# An antibody Fv against a YlxR domain-containing protein

The starting design is an antibody Fv that lies along a helical stretch of its target, a YlxR domain-containing protein from Bacilli. Every structure and every statement about binding here comes from computational prediction, not measurement.

Target sequence: MKKRKIPMRKSVVSGEMKPKKELVRITRSKEGEVALDPTGKLPGRGAYVDLDPAEVQKAWDKKILDRVLETKLSDEFYQELLDYVTHQKARKELFGDGK

Starting design: VH: QVQLVQSGSELKKPGASVRISCKASGYPFIFYSINWVRQAPGQGLEWMGWIDTRTGEPTYAQAFTGRFVFSLDTSVNTAYLQINSLEAGDTAVYYCARSFVDFPLLLYYWGQGTLVTVSS VL: QSALTQPPSASGSPGQSVTISCTGTSSDIGAYNFVSWYQQHPGSAPKLIIYEVSNRESGVPDRFSGSKSGNTASLTVSGLQAEDEADYYCSSVTTSAQLVFGGGTKLTVL

Structure prediction before any mutation:
Amino acid sequence: MKKRKIPMRKSVVSGEMKPKKELVRITRSKEGEVALDPTGKLPGRGAYVDLDPAEVQKAWDKKILDRVLETKLSDEFYQELLDYVTHQKARKELFGDGK
Amino acid sequence: QVQLVQSGSELKKPGASVRISCKASGYPFIFYSINWVRQAPGQGLEWMGWIDTRTGEPTYAQAFTGRFVFSLDTSVNTAYLQINSLEAGDTAVYYCARSFVDFPLLLYYWGQGTLVTVSS
Amino acid sequence: QSALTQPPSASGSPGQSVTISCTGTSSDIGAYNFVSWYQQHPGSAPKLIIYEVSNRESGVPDRFSGSKSGNTASLTVSGLQAEDEADYYCSSVTTSAQLVFGGGTKLTVL
Repeated sequence: MKKRKIPMRKSVVSGEMKPKKELVRITRSKEGEVALDPTGKLPGRGAYVDLDPAEVQKAWDKKILDRVLETKLSDEFYQELLDYVTHQKARKELFGDGK
Repeated sequence: QVQLVQSGSELKKPGASVRISCKASGYPFIFYSINWVRQAPGQGLEWMGWIDTRTGEPTYAQAFTGRFVFSLDTSVNTAYLQINSLEAGDTAVYYCARSFVDFPLLLYYWGQGTLVTVSS
Repeated sequence: QSALTQPPSASGSPGQSVTISCTGTSSDIGAYNFVSWYQQHPGSAPKLIIYEVSNRESGVPDRFSGSKSGNTASLTVSGLQAEDEADYYCSSVTTSAQLVFGGGTKLTVL
């Protein structure tokens, strides 16, 4: 109980439990709108994906998010997601963790 | 979709000033930064710097720390490049380009470019 | 300003392969995998084609490939086609979070 309480979530791509900060949330609203949710605070059904370009490419190739969120995601959305995680990986490398 | 639309070409005399606009649409403006890139005729690309659209804080490449001013009007999703005390060497096409915040890794979306001609 | 060094020109015949080099320093290409390549046709804005050394943007043919070794990155265009005739720029992000471009390479398809 004195240990740090790190929220854990399961990646829908890798199947691994990871700290929430190592994942990015994708949401679908009740109206069916799909959005990238970096803060995790948007309402709606959520799925978590690794902050890893290879895992995002796998999700795109296999349309994993379409099945999990029960809606069709555009190629434009998958490309933006891939660009986002690529940037976040590079940001971590350049500035270090937590920055 | 995502668009960056720049203001039209300019013909100026040395010593004048010019302001180029870059109007963004199709995305949440404050989640991305706007970069400025110069290309003199027949020459390569030069990164001039960028402006954080959330804070309005500009960052300039060393060569561009004097006469070049980046600014924003977030009410109309527009970034501006002002060039003061124009010189003949400022003749170039000026591009705006979008990147994620913090650093300019991925310049996927570009404006069409604005030609500034400085002629005595 | 310390630019990345590219050859000013390169050429090849249709169907051949051409490699364009991009040499930097230990403070840019040598420090990280932040190498990108841009294609620019006359009269158009640059187009991002390769990021993170070797990753192709969506819609970029697989005959474009990127690599790096030490302080030098390379773009290889295999199976050259007429539409590949363009200017090519490498870029990197320095340890100071600054973007730097190479001087550009004019690729001619003979």

Numbering is sequential along each chain, with no antibody scheme applied. Binder residues are called heavy or light.

CDR-H3 holds the middle of the site. Heavy F100 rests on target D83, Y84 and H87, heavy L106 on D83 and T86, and heavy F103 on H87, A90, R91, L94 and F95. Heavy Y32 and R98 make polar contacts with target E80. The light chain flanks this patch, with CDR-L2 reaching target Q79 and CDR-L1 and CDR-L3 covering the end around L94.

Each variant is built on and compared with the reference, the best design up to that point.

## 1. Heavy 102

Heavy D102, in CDR-H3, packs against target R91 and forms a salt bridge with it. What does D102G do?

The variant ranks better and becomes the reference. Glycine only grazes target R91 and F95, but heavy F31 gains contact with target T39 and heavy L105 with H87. Aspartate's salt bridge is evidently dispensable, and a more flexible loop may settle more easily.

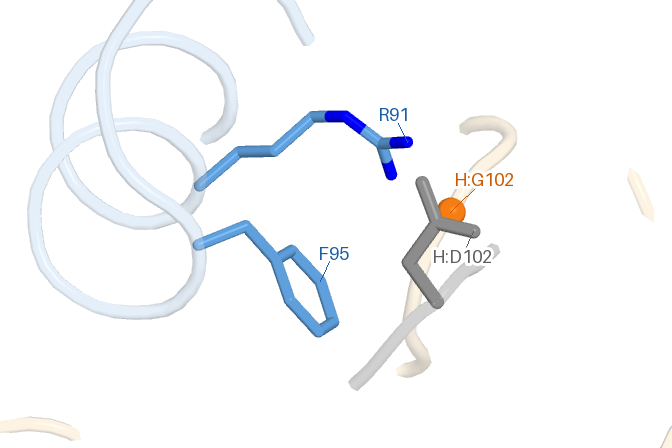
Heavy D102G beside target R91 and F95, with the old side chain gray, the new one orange and target residues blue. Dashes in these pictures mark polar contacts in a single prediction; some don't hold up in repeat predictions, and the text doesn't count them.

## 2. Heavy 106

Heavy L106, also in CDR-H3, lies against target D83. How does L106E fare?

It is a far poorer predicted binder, with no reliable placement on the target. The likely cause is that a nonpolar contact gives way to a carboxylate, which is costly to bury and repels D83.

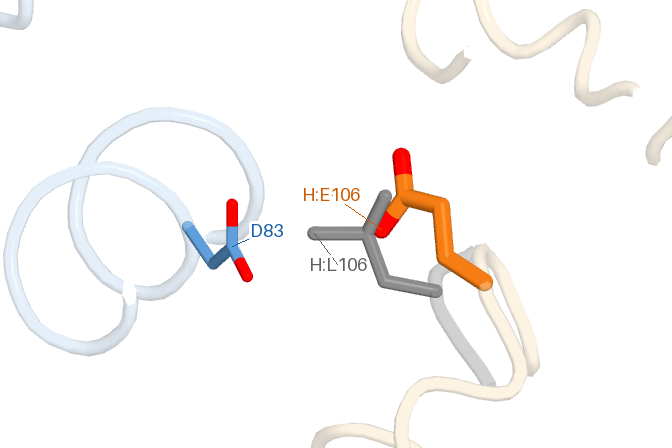
Heavy L106E near target D83, with the variant laid onto the earlier design's pose.

## 3. Heavy 54 and 106

Heavy R54, in CDR-H2, has no lasting target contact, while heavy L106 touches target D83. What happens when R54D joins L106E?

This pair ranks far worse, and its pose is uncertain. L106E alone suffices for such a result, so we learn only that R54D does not rescue it.

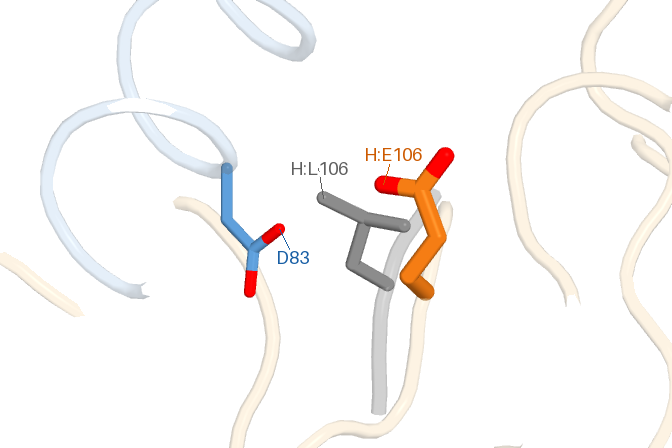
Heavy L106E and target D83, shown by overlaying the variant on the earlier pose.

## 4. Heavy 31 and light 55

Heavy F31, in CDR-H1, packs on target P38, T39 and L42. Light N55, in CDR-L2, makes no persistent contact. What follows from heavy F31N with light N55K?

The result is a much poorer predicted binder. Heavy N31 does not hold the target, and light K55 sits near the like-charged target K89. Light Y32 loses target E93, although light E52 gains a salt bridge to K89 and heavy Y108 reaches Q79. Repulsion between the lysines is a plausible cause, but neither replacement is isolated.

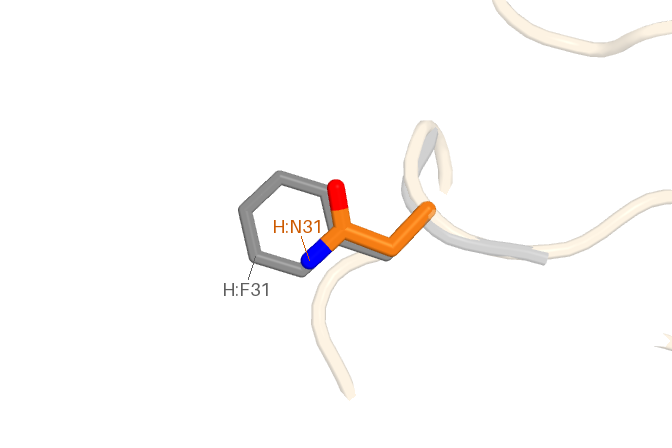
Heavy F31N, with the old binder laid onto the new pose and no target residue close enough to draw.

## 5. Heavy 54 and 101, light 51 and 93

Heavy V101, in CDR-H3, hydrogen-bonds to target H87 through the backbone, and framework residue light Y51 packs on target T86. Heavy R54 and light V93, in CDR-L3, lack steady contacts. How do heavy R54D and V101L perform alongside light Y51N and V93I?

Together they give a better predicted binder, and all are carried forward. Heavy L101 keeps the H87 bond and adds a backbone bond to target R91. Light N51 brushes target D83 and T86, light I93 brushes L94, and heavy D54 stays unengaged. Heavy F100 and Y109 gain packing on target E80 and E76, respectively. A smaller side chain at light 51 may let the helix seat better, though this variant cannot apportion the credit.

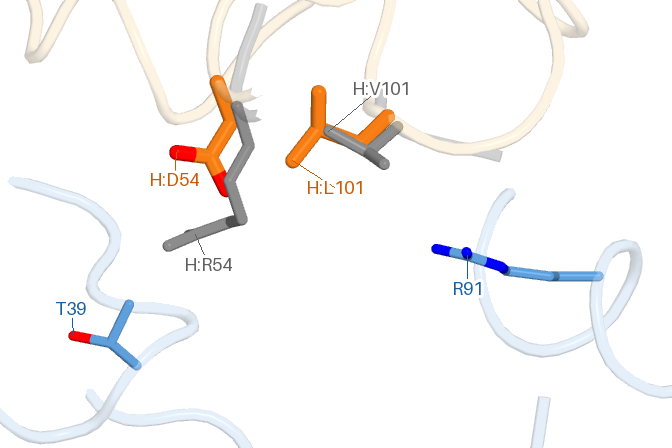
Heavy V101L and R54D with target T39 and R91.

## 6. Heavy 98 and 106, light 32 and 34

Heavy R98 forms a salt bridge with target E80, and heavy L106 touches D83. In CDR-L1, light Y32 and F34 cover target E93 and L94, with F34 also on A90. What comes of heavy R98P and L106F plus light Y32A and F34D?

The variant ranks far worse and has no dependable pose. It gives up a charge pair and both CDR-L1 rings, and it puts an acid near target E93. Any of these could be responsible, as could the added bulk at heavy 106.

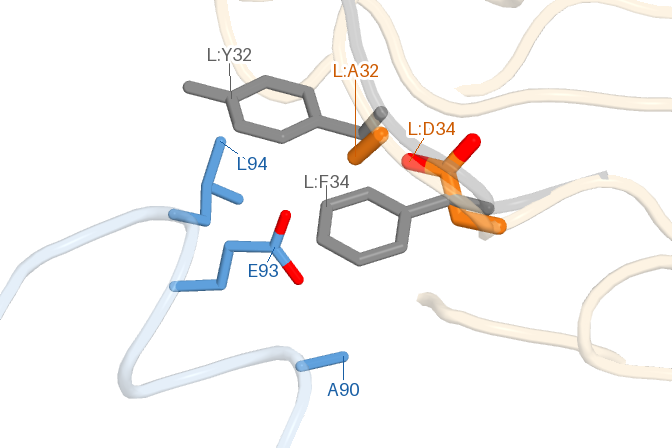
Light F34D and Y32A near target A90, E93 and L94, with the variant placed on the earlier pose.

## 7. Light 34 and 52

Light F34 rests on target A90, E93 and L94, and light E52, in CDR-L2, on T86. What is the effect of F34R with E52H?

The ranking is far worse, and the prediction cannot place the binder with confidence. Arginine might pair with target E93, but it is probably a poor cover for A90 and L94. Both replacements also shift the charge toward positive near target K89.

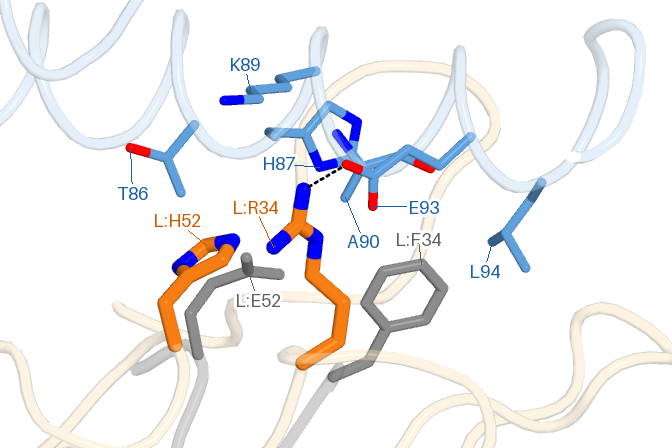
Light F34R and E52H among target T86, H87, K89, A90, E93 and L94.

## 8. Heavy 105 and 109

In CDR-H3, heavy L105 packs on target T86 and H87, while heavy Y109 packs on and hydrogen-bonds to E76. Where do L105H and Y109F leave the design?

They make it a poorer predicted binder. Heavy H105 packs on target H87 and hydrogen-bonds to it, and heavy L106 picks up T86. However, heavy F109 keeps only its packing on target E76, having no hydroxyl, and backbone bonds from heavy L101 to R91 and heavy F103 to H87 disappear. The new hydrogen bond apparently does not repay these losses.

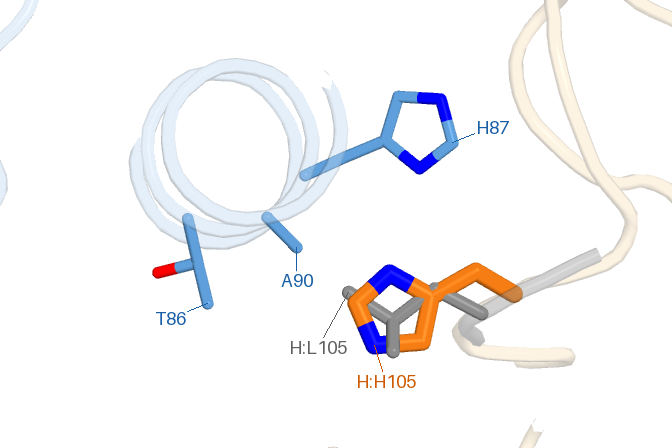
Heavy L105H beside target T86, H87 and A90.

## 9. Heavy 31 and 102

Heavy F31 lies on target P38, T39 and L42, and heavy G102 scarcely meets R91 and F95. What do F31N and G102E do together?

This variant ranks better and takes over as the reference. Heavy E102 packs on target R91 and restores the salt bridge. Heavy N31 skims target L36, D37, P38 and L42, while heavy P28 gains A35 and L42 and heavy F100 gains L36. Heavy L105 leaves target T86, and the backbone bonds lost in variant 8 vanish here too, so they cannot be essential.

Glutamate's extra length may reach R91 with less strain than aspartate, though its contribution is not isolated. The result also shows that F31N can be tolerated, which turns suspicion in variant 4 toward light N55K.

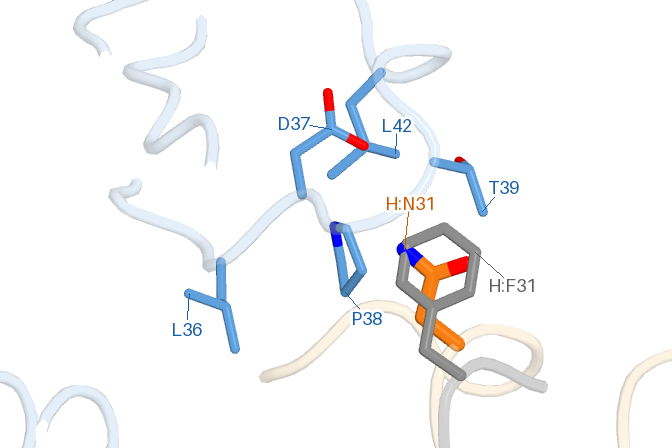
Heavy F31N with target L36, D37, P38, T39 and L42.

## 10. Heavy 106 and light 51

In the new reference, heavy L106 packs on target D83 and T86, and light N51 hydrogen-bonds to D83. How does heavy L106E fare with light N51Y?

The combination is a far poorer predicted binder without a settled pose. Both replacements disturb partners of target D83, and the glutamate probably repels it, as inferred for variant 2.

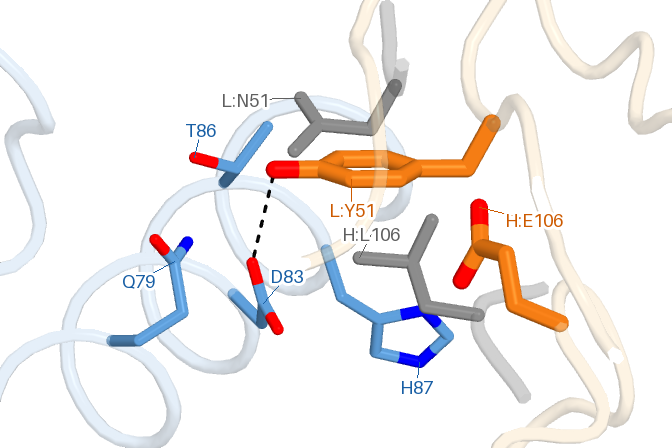
Light N51Y and heavy L106E around target Q79, D83, T86 and H87.

## 11. Heavy 106 and light 55

Heavy L106 sits on target D83 and T86, which light N55 just reaches at T86. What results from heavy L106E with light N55K?

It ranks far worse, with no trustworthy pose. The added charges cancel overall, but each may face a like charge locally: the glutamate at target D83 and the lysine at K89.

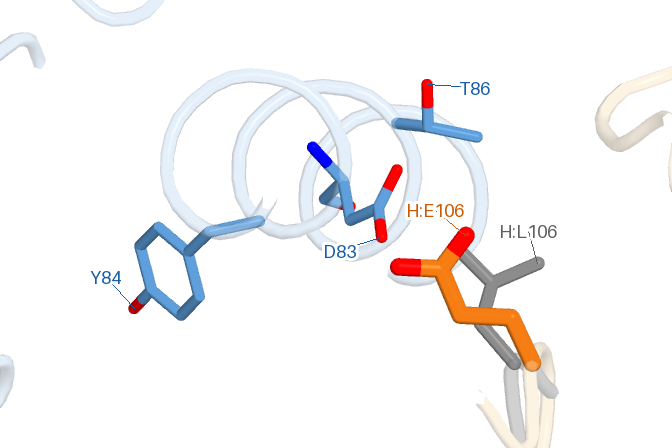
Heavy L106E near target D83, Y84 and T86, with the variant overlaid on the earlier pose.

## 12. Heavy 106 and 108, light 34 and 97

Heavy L106 contacts target D83 and T86, and heavy Y108 grazes E76, Q79 and D83. Light F34 spans target T86, K89, A90 and E93, while light A97, in CDR-L3, meets F95. What about heavy L106I and Y108L with light F34Y and A97E?

The predicted binder is much poorer, and its position is unresolved. A charge against target F95 looks unfavorable, but the milder changes in shape could also matter.

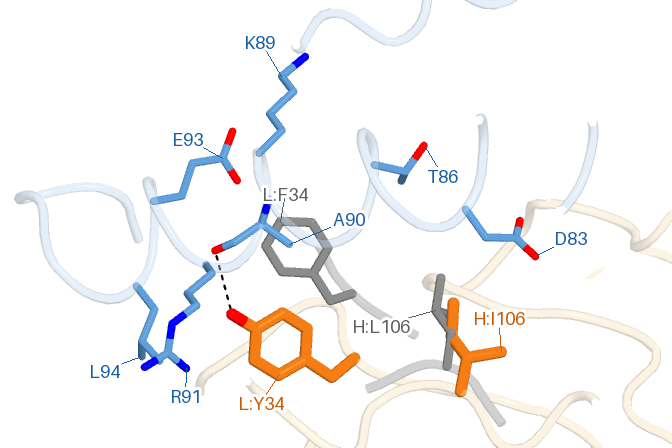
Light F34Y and heavy L106I with target D83, T86, K89, A90, R91, E93 and L94.

## 13. Heavy 32, 101, 106 and 108

Heavy Y32, in CDR-H1, packs on and hydrogen-bonds to target E80. Heavy L101 bonds to target H87 through the backbone, heavy L106 covers D83 and T86, and heavy Y108 skims E76, Q79 and D83. How do Y32F, L101N, L106S and Y108N fare?

They rank far worse, and no convincing pose emerges. The hydroxyl that suits target E80 is gone, and CDR-H3 trades much of its nonpolar surface for small polar groups. Either loss could explain the outcome.

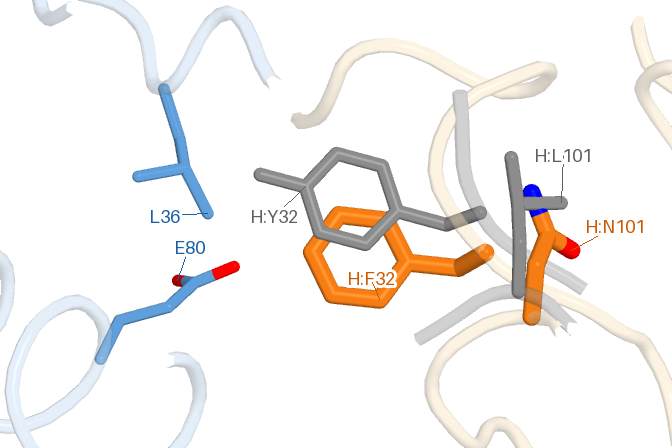
Heavy Y32F and L101N with target L36 and E80.

## 14. Heavy 31 and 108, light 58 and 97

Heavy N31 lightly touches target L36, D37, P38 and L42, as heavy Y108 does E76, Q79 and D83. Light S58 packs on target W60 and Q79, with a backbone bond to Q79, and light A97 meets F95. What do heavy N31D and Y108F do with light S58T and A97V?

Modest as they look, they yield a far poorer predicted binder with an uncertain pose. The new acid may repel target D37, or the branched side chains may crowd tight spots. The contacts do not settle the cause.

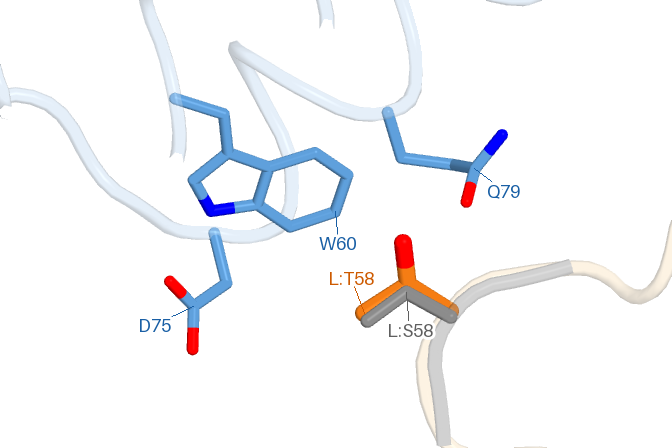
Light S58T near target W60, D75 and Q79, with the variant laid onto the earlier pose.

## 15. Heavy 106 and 108

Heavy L106 packs on target D83 and T86, beside heavy Y108's glancing contacts with E76, Q79 and D83. What happens with L106E and Y108H?

The variant ranks far worse. Neither new residue keeps a steady contact, heavy F100 loses target L36, and light F34 loses T86 and K89. Heavy I30 instead meets target K41, and heavy N31 engages P38 and T39. This suggests a shift toward the target's loop as the glutamate avoids D83.

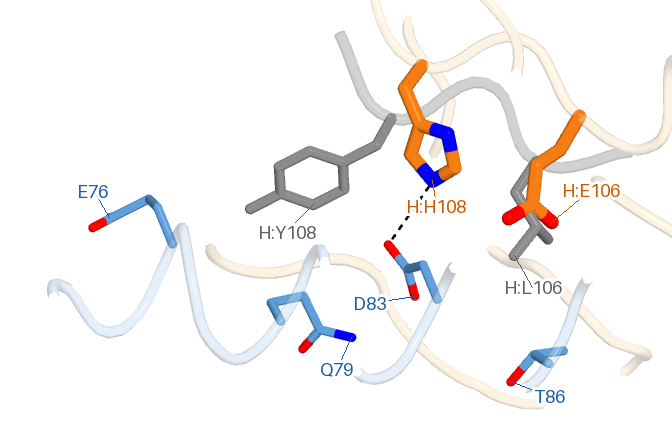
Heavy L106E and Y108H with target E76, Q79, D83 and T86.

## 16. Heavy 32, 102 and 103, light 94

Heavy Y32 bonds to target E80, heavy E102 pairs with R91, and heavy F103 packs on H87, A90, R91, L94 and F95. Light T94 grazes target L94. What follows from heavy Y32I, E102S and F103H plus light T94K?

A much poorer predicted binder results, with no reliable placement. Since glycine was tolerated at heavy 102, the lost salt bridge is unlikely to explain it alone. A polar histidine in heavy F103's largely nonpolar niche and the loss of heavy Y32 are stronger suspects.

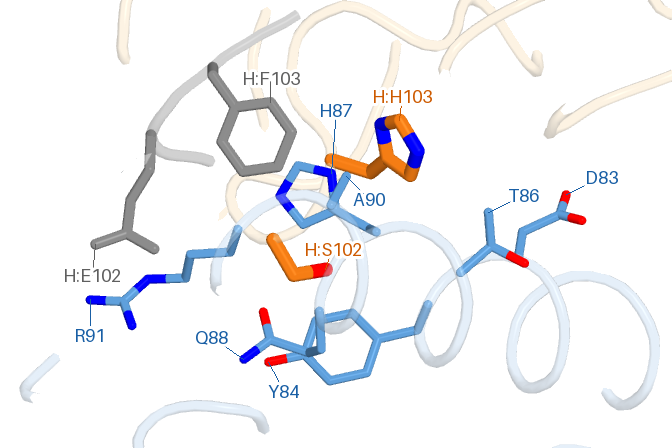
Heavy F103H and E102S near target H87, A90, R91 and their neighbors, with the variant placed on the earlier pose.

## 17. Heavy 101, 103 and 109, light 51

Heavy L101 has a backbone bond to target H87, and heavy F103 covers the patch from H87 to F95. Heavy Y109 brushes target E76 and E80, and light N51 bonds to D83. How do heavy L101M, F103Y and Y109I perform with light N51R?

The ranking is far worse and the pose unreliable. Arginine complements target D83 in charge but may be too large here, and a hydroxyl at heavy 103 may be hard to bury. Neither explanation is tested separately.

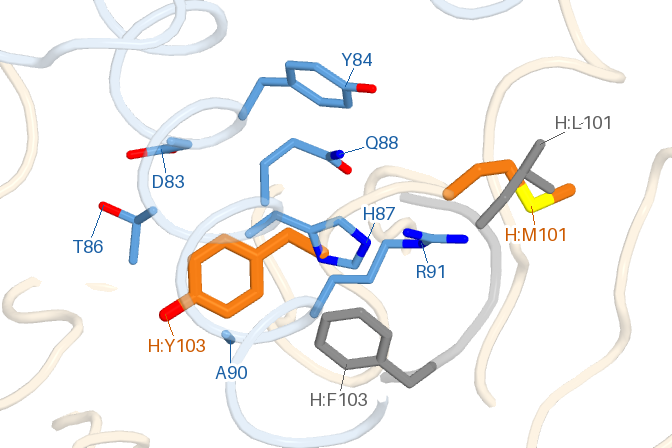
Heavy F103Y and L101M near target H87, A90, R91 and their neighbors, with the variant overlaid on the earlier pose.

## 18. Light 51

Light N51 hydrogen-bonds to target D83. What does N51Y, a return to the starting residue, do alone?

It makes a far poorer predicted binder. Tyrosine packs on target T86 but gives up the D83 bond. Heavy Y32 and F100 also lose their packing on target E80, and F100 leaves L36. The ring probably displaces the helix, which supports a role for Y51N in the gain of variant 5.

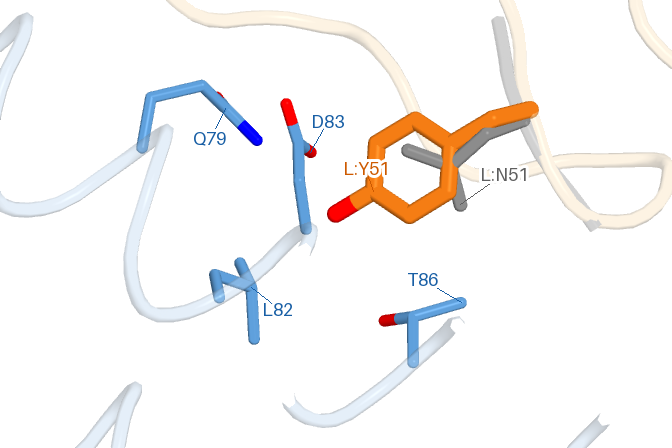
Light N51Y with target Q79, L82, D83 and T86.

## The resulting design

Variant 9 is the best overall. It ranks far better than the start, and its interface is predicted with confidence. It differs from the start by heavy F31N, R54D, V101L and D102E and light Y51N and V93I.

Final design: VH: QVQLVQSGSELKKPGASVRISCKASGYPFINYSINWVRQAPGQGLEWMGWIDTDTGEPTYAQAFTGRFVFSLDTSVNTAYLQINSLEAGDTAVYYCARSFLEFPLLLYYWGQGTLVTVSS VL: QSALTQPPSASGSPGQSVTISCTGTSSDIGAYNFVSWYQQHPGSAPKLIINEVSNRESGVPDRFSGSKSGNTASLTVSGLQAEDEADYYCSSITTSAQLVFGGGTKLTVL

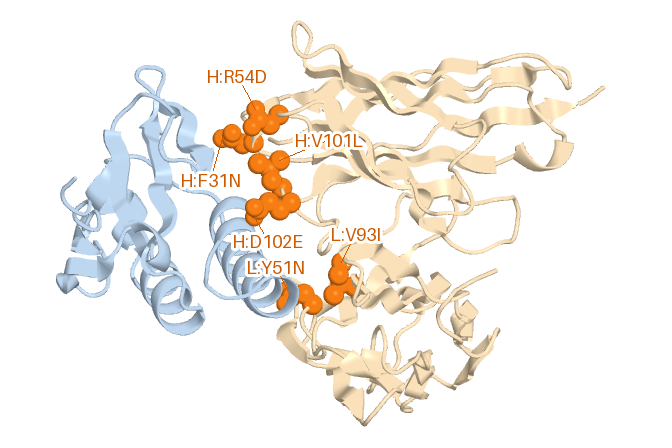
The whole final complex, with the target pale blue, the binder pale orange and side chains that differ from the start as orange spheres.

## What this target wants

The clearest preferences in the predictions surround target D83 and T86. They favor leucine at heavy 106 and a small hydrogen-bonding asparagine at light 51. Glutamate at the former and tyrosine at the latter each cause a large predicted loss on their own.

The other preferences rest on modelled contacts and grouped replacements. Aromatic rings at heavy 100 and 103 and light 32 and 34 cover the helix, while heavy Y32 and R98 supply a hydroxyl and a positive charge for target E80. Target R91 accepts glutamate at heavy 102, though that salt bridge appears optional. Light E52 complements target K89, and the small light S58 and A97 fit against Q79 and F95.

The predictions favor keeping this packing intact. They argue against an acid at heavy 106 and bulk at light 51 and, more tentatively, against added positive charge near target K89 or polar groups against L94 and F95.